Interviewer: The target is a DUF3558 domain-containing protein from Amycolatopsis, possibly a single domain of it: MAAADVLKSMDACTVLNQLLAGQGFDQGERKTTRNECVATKLDYGGLGIALDPVQNLAELQAQLPGTTGLQISGRKALMGQPSGPGSCEVGLEVDEHARAVVIASISRSDLRDQVCTAAQELATKLEPVLPRG

The starting minibinder is: MKKIRLDVELEVDKKKKEAVLRVKDKKTKEVLIKEKFDEKDENFKKIYKEMGKHSILLDDYKNKIYTFVFEVEVEVD

The predicted pose of the binder on its target:
Amino acid sequence: MAAADVLKSMDACTVLNQLLAGQGFDQGERKTTRNECVATKLDYGGLGIALDPVQNLAELQAQLPGTTGLQISGRKALMGQPSGPGSCEVGLEVDEHARAVVIASISRSDLRDQVCTAAQELATKLEPVLPRG
Amino acid sequence: MKKIRLDVELEVDKKKKEAVLRVKDKKTKEVLIKEKFDEKDENFKKIYKEMGKHSILLDDYKNKIYTFVFEVEVEVD
Repeated sequence: MAAADVLKSMDACTVLNQLLAGQGFDQGERKTTRNECVATKLDYGGLGIALDPVQNLAELQAQLPGTTGLQISGRKALMGQPSGPGSCEVGLEVDEHARAVVIASISRSDLRDQVCTAAQELATKLEPVLPRG
Repeated sequence: MKKIRLDVELEVDKKKKEAVLRVKDKKTKEVLIKEKFDEKDENFKKIYKEMGKHSILLDDYKNKIYTFVFEVEVEVD
């Protein structure tokens, strides 16, 4: 089964709820028609994941200029703050036509420095459940 | 008086340059307020700026959906 097909079979909210279990977030919700999910926590902000079986990291970098490369547990990734300092995105390579994206947003001004760390921490938890291309 | 949590969503259609604000009860998911704006609306500009500070942005390739949760006190019937 191709990696993109495995992503289609995964439910973003099921995955997100598992990764955030016990951390005080409300249950994840779908807000779009894509396989993506967002969970919010009062007085903090929110975390989300998108499991994208049709777009790759090169397309993400073109869509979000200013992202920088890194590795998450050996997997190729991009990180950036395209919506400003209160949010952070980490894109994870799945294969040449697929990616996963982690999104963090922290609304508390005293915690905003931590937003990219929060995105990277969630990406680290997500990485081992992603298919290998 | 009781406290309820509200989920505020702003869905922006980038092609039509229009937006829909939805205020939903977080628990029941009932839409309590729905309002449409176009990009020329002064209230939209204020809402868009404020949502961008606090919200998670989803699906920014066609539509952008900004969302956050807050709590209010309301009188009960």

Designer: All structures and binding effects here are computed, not measured.

Interviewer: What does G52K do? This helix glycine in the binder only grazes the target's S83.

Designer: Predicted affinity is essentially unchanged, so the starting design remains the current lead. The lysine finds no lasting partner, which probably explains the indifference.

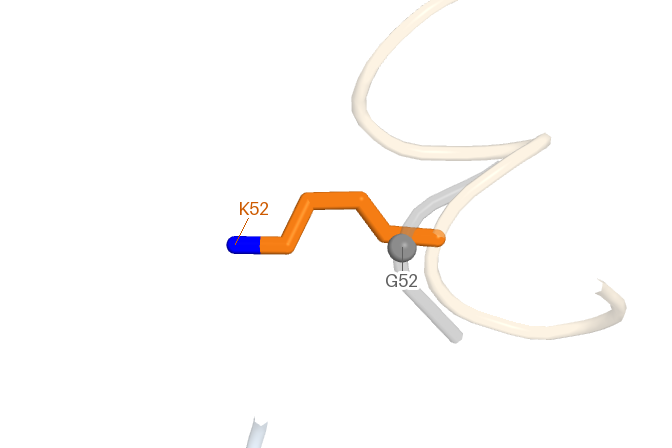
G52K, with no target residue near enough to draw; close-ups show old side chains in gray, new ones in orange and target residues in blue. The close-ups each come from a single predicted structure, whose polar contacts are dashed; the description keeps to bonds found in a majority of the models.

Interviewer: And E9R? E9, on the binder's first strand, forms a salt bridge with the target's K31.

Designer: Predicted affinity decreases. The variant has no reliable pose to inspect, but arginine presumably turns attraction to K31 into repulsion.

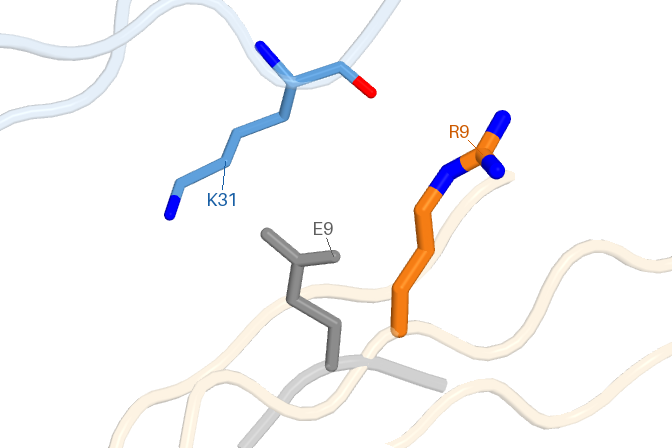
E9R beside the target's K31.

Interviewer: On the same strand, R5 pairs with the target's D26 and rests against its L42. What about R5F?

Designer: Computed binding goes down sharply, and the binder's placement becomes uncertain. Phenylalanine could suit a leucine neighbour, but cannot replace the salt bridge, which is likely the problem.

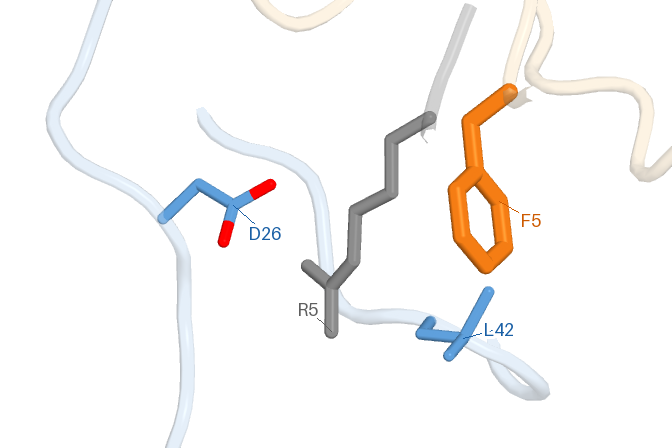
R5F with the target's D26 and L42.

Interviewer: Take E9K, G52V and S55D together. E9 pairs with the target's K31, G52 grazes S83, and the loop residue S55 has a backbone hydrogen bond to S105.

Designer: The combination is predicted to be very harmful and yields no trustworthy pose. Reversing the charge at position 9 is suspect, given E9R, but the other substitutions may contribute.

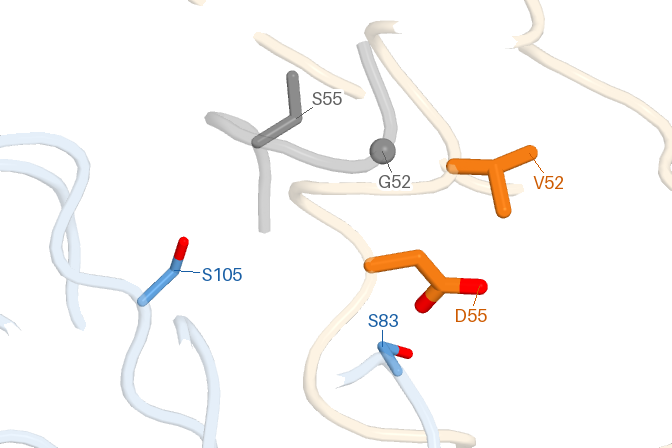
S55D and G52V near the target's S83 and S105.

Interviewer: How does L58Y fare? L58, on the binder's fourth strand, lies against the target's K31, T32, E36 and V38.

Designer: Predicted affinity falls steeply. No dependable pose emerges, so I can only infer that a bulky ring with a polar tip fits poorly where leucine sits.

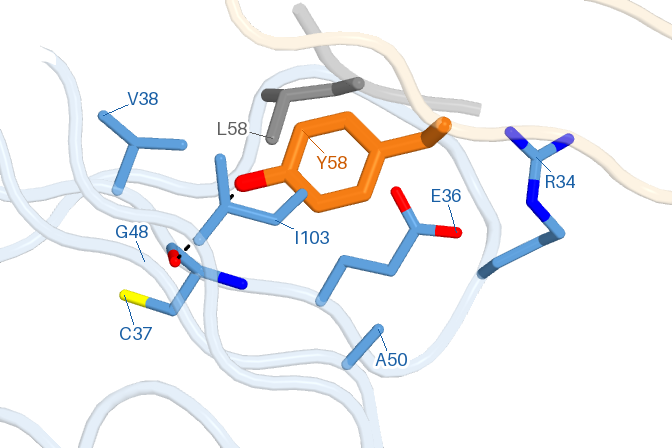
L58Y among target residues including E36, V38 and I103.

Interviewer: E71, on the binder's fifth strand, leans on the target's L42. What happens with E71L?

Designer: Predicted affinity increases, and this becomes the current lead. Leucine contacts both T40 and L42, although the binder's I56 loses touch with the target's L47. A nonpolar side chain probably covers this patch better than a carboxylate, which prefers water.

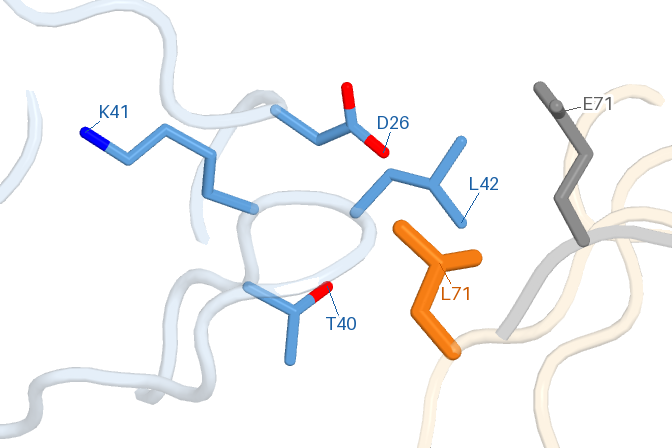
E71L with the target's T40, K41 and L42.

Interviewer: What about I56V? In the current lead, this fourth-strand isoleucine only brushes the target's I103 and S105.

Designer: It is predicted to be harmful. Valine makes the same faint contacts, while the binder's Y61 gains the target's L64 and its L58 loses E36. These shifts don't clearly explain the decline.

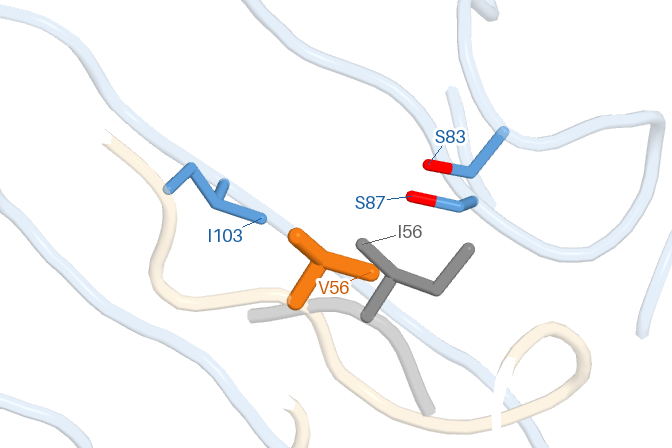
I56V near the target's S83, S87 and I103.

Interviewer: Back at R5, with its salt bridge to the target's D26 and contact with L42, what does R5Y do?

Designer: Predicted affinity falls a long way, leaving no credible pose. Tyrosine, like phenylalanine, lacks a positive charge, so the pairing with D26 appears important.

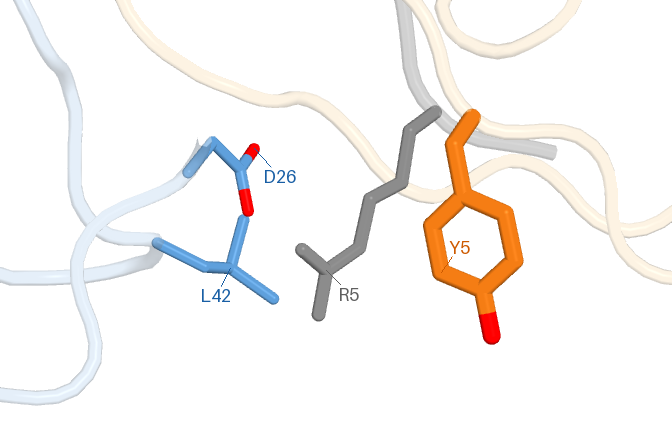
R5Y with the target's D26 and L42.

Interviewer: Suppose G52K, I56V and D59I come together. G52 now has no steady contact, and I56 brushes the target's I103 and S105. D59, on the fourth strand, makes a backbone hydrogen bond to the target's R34 and sits near its E89.

Designer: Computed binding goes up greatly, making this the current lead. I59 keeps the backbone bond and meets P82, V56 settles against V38, G45, G46 and S105, and K52 skims S83. Nearby, the binder's L57 gains a backbone bond to S105, its Y61 reaches L64, and its L58 trades K31 and T32 for I103.

Removing a negative charge near E89 is a plausible reason, especially as neither G52K nor I56V helps alone. But D59I is never tested singly, so the credit stays with the combination.

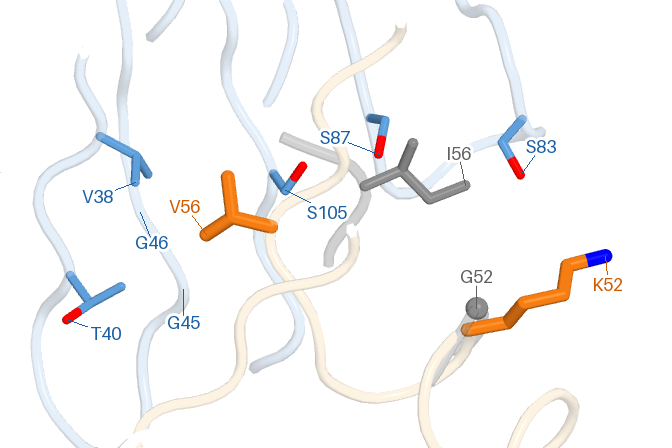
I56V and G52K with target residues including V38, G45, G46, S83 and S105.

Interviewer: What does L57P do, given that backbone bond between L57 and the target's S105?

Designer: It is predicted to be harmless, but brings no gain and isn't kept. Proline, which has no amide hydrogen, loses the bond and nestles against S83, S87 and I103. The binder's S55 bonds to S105 instead, perhaps compensating.

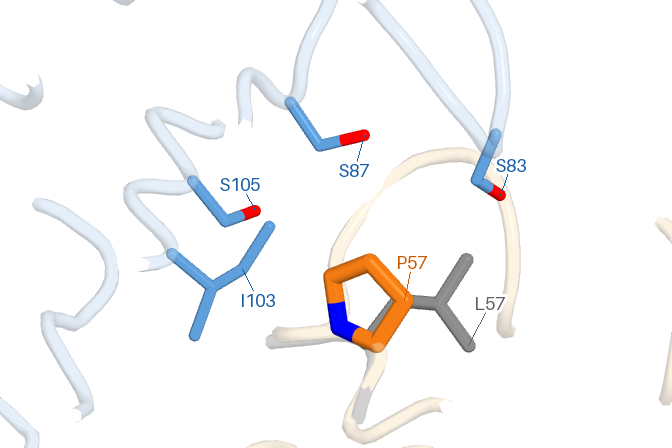
L57P with the target's S83, S87, I103 and S105.

Interviewer: Consider K26E, I59V and E73R. The binder's loop residue K26 touches the target's D26 and pairs with E29. I59 contacts R34 and P82, and E73, on the fifth strand, rests on L42.

Designer: Predicted affinity decreases sharply. E26 has no stable partner, V59 and R73 make only glancing contacts, and the binder's R5 loses D26 and L42. Bringing an acid toward the target's acidic loop may be costly, though no substitution is isolated.

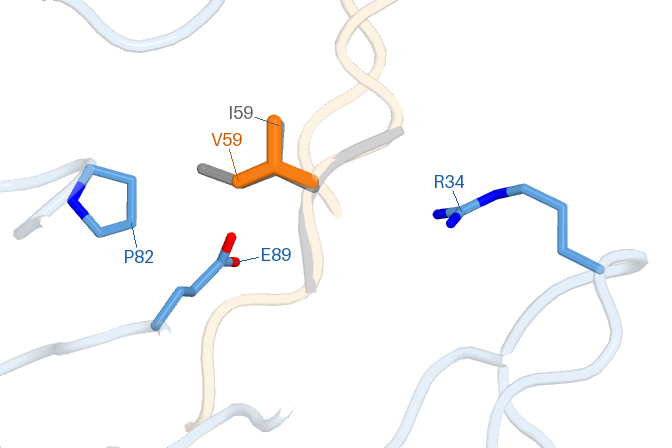
I59V with the target's R34, P82 and E89.

Interviewer: And D7E, H54N and F68H? D7, on the binder's first strand, pairs with the target's K31 and lies near E29. H54, in the helix, grazes S107, while F68, on the fifth strand, has no steady target contact.

Designer: Computed binding goes down. Contacts at all three positions stay much the same, so they don't explain it.

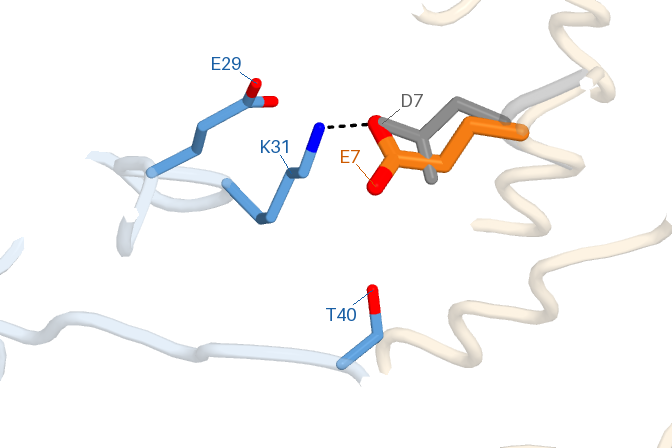
D7E with the target's E29, K31 and T40.

Interviewer: How about E9A, K26A and V56I? E9 pairs with the target's K31, K26 engages D26 and E29, and V56 lies against V38, G45, G46 and S105.

Designer: Together they are predicted to be strongly harmful. Neither alanine holds on to the target. I56 keeps valine's contacts and adds T40, while the binder's Y61 loses L64. The missing salt bridges are the likeliest cause, though their separate costs are unknown.

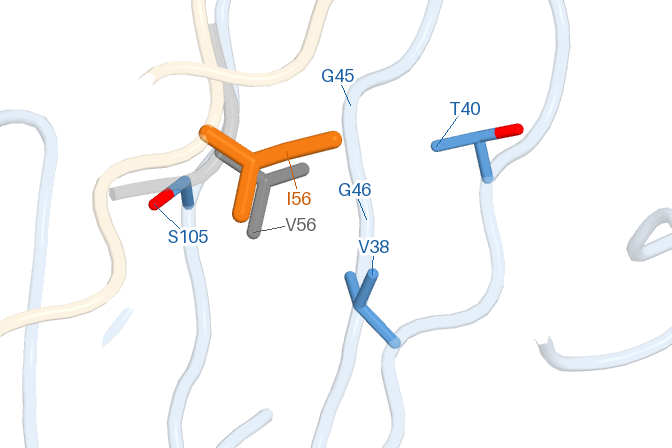
V56I with the target's V38, T40, G45, G46 and S105.

Interviewer: What of D7E, K62R and E73F? D7 pairs with the target's K31, the loop residue K62 touches Q55, and E73 touches L42.

Designer: Predicted affinity falls substantially. E7 and R62 keep their partners, but F73 leaves L42, and the binder's E9, K26 and V56 each lose some packing. D7E appears in both this variant and an earlier decline, so its extra length may be unwelcome, but it never appears alone.

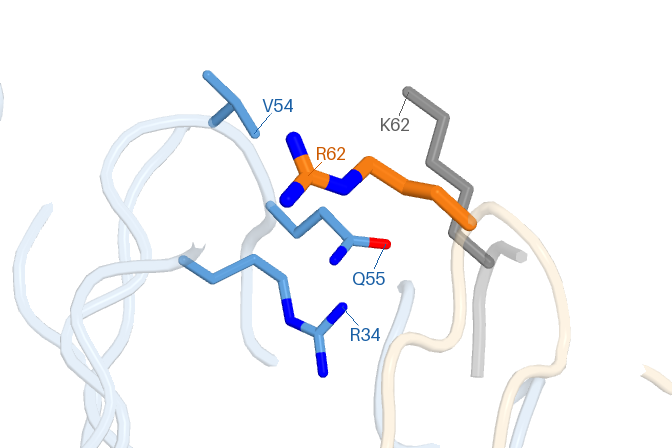
K62R with the target's R34, V54 and Q55.

Interviewer: K52 skims the target's S83. What happens with K52T?

Designer: Computed binding holds about level, and the current lead stays. Threonine makes no persistent contact. As with G52K, this suggests that position 52 contributes little.

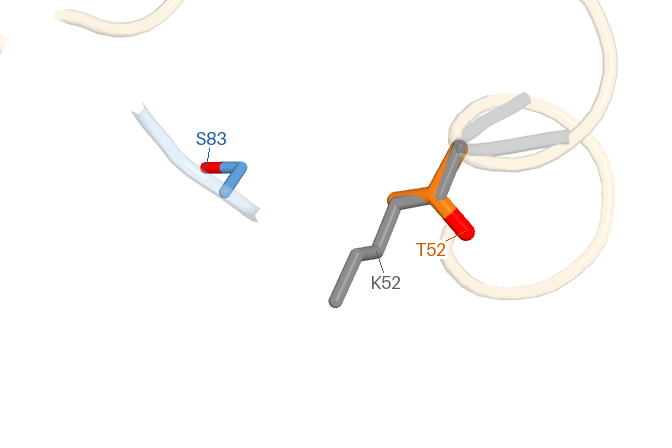
K52T near the target's S83.

Interviewer: And L58F, I59E and E73Q? L58 sits against the target's E36, V38 and I103, I59 contacts R34 and P82, and E73 touches L42.

Designer: Predicted affinity decreases. F58 adds T32 and C37, and Q73 keeps L42. However, E59 loses R34 and P82 and puts a negative charge back near E89, while the backbone bonding to S105 shifts from the binder's L57 to H54 and S55. Repulsion could outweigh the added packing, but the ring at 58 may also be responsible.

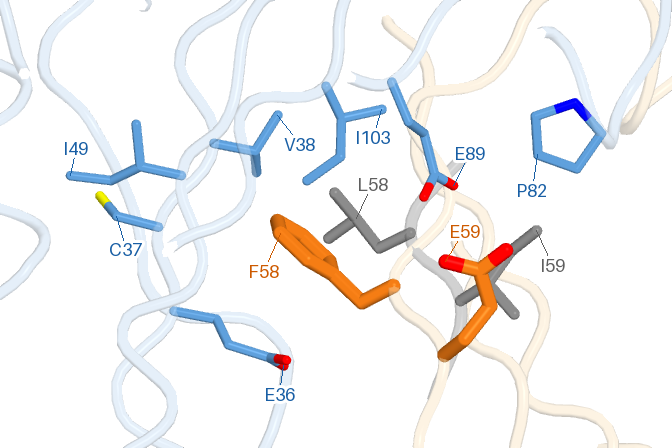
L58F and I59E with target residues including E36, V38, P82, E89 and I103.

Interviewer: Which design comes out best overall?

Designer: The one carrying E71L, G52K, I56V and D59I, with a confidently modelled interface and far higher predicted affinity than the start: MKKIRLDVELEVDKKKKEAVLRVKDKKTKEVLIKEKFDEKDENFKKIYKEMKKHSVLLIDYKNKIYTFVFLVEVEVD

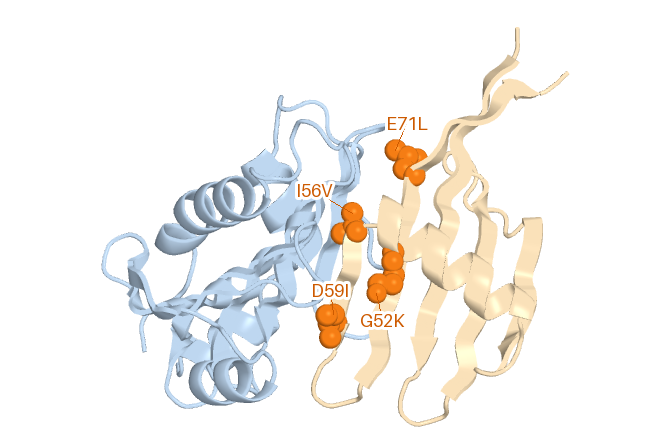
The final complex, with the target pale blue, the binder pale orange and side chains that differ from the start as orange spheres.

Interviewer: So what does this target want from a binder?

Designer: The predictions favor matched charges along one edge: binder R5 against the target's D26, K26 and K29 against its E29, and the acids D7 and E9 against its K31. The single substitutions at positions 5 and 9 give the firmest evidence.

They also favor aliphatic side chains: leucine at 71 over the target's T40 and L42, leucine at 58 against V38 and I103, and, as part of a combination, valine at 56 by G45 and G46 with isoleucine at 59 by P82. In the final model, the binder's D60 also pairs with the target's R34, and its Y61 hydrogen-bonds to E89.

Position 52 tolerates glycine, lysine or threonine, and 57 accepts proline. The predictions argue against aromatics at 5, a positive charge at 9, tyrosine at 58 and, more tentatively, acids at 26 or 59.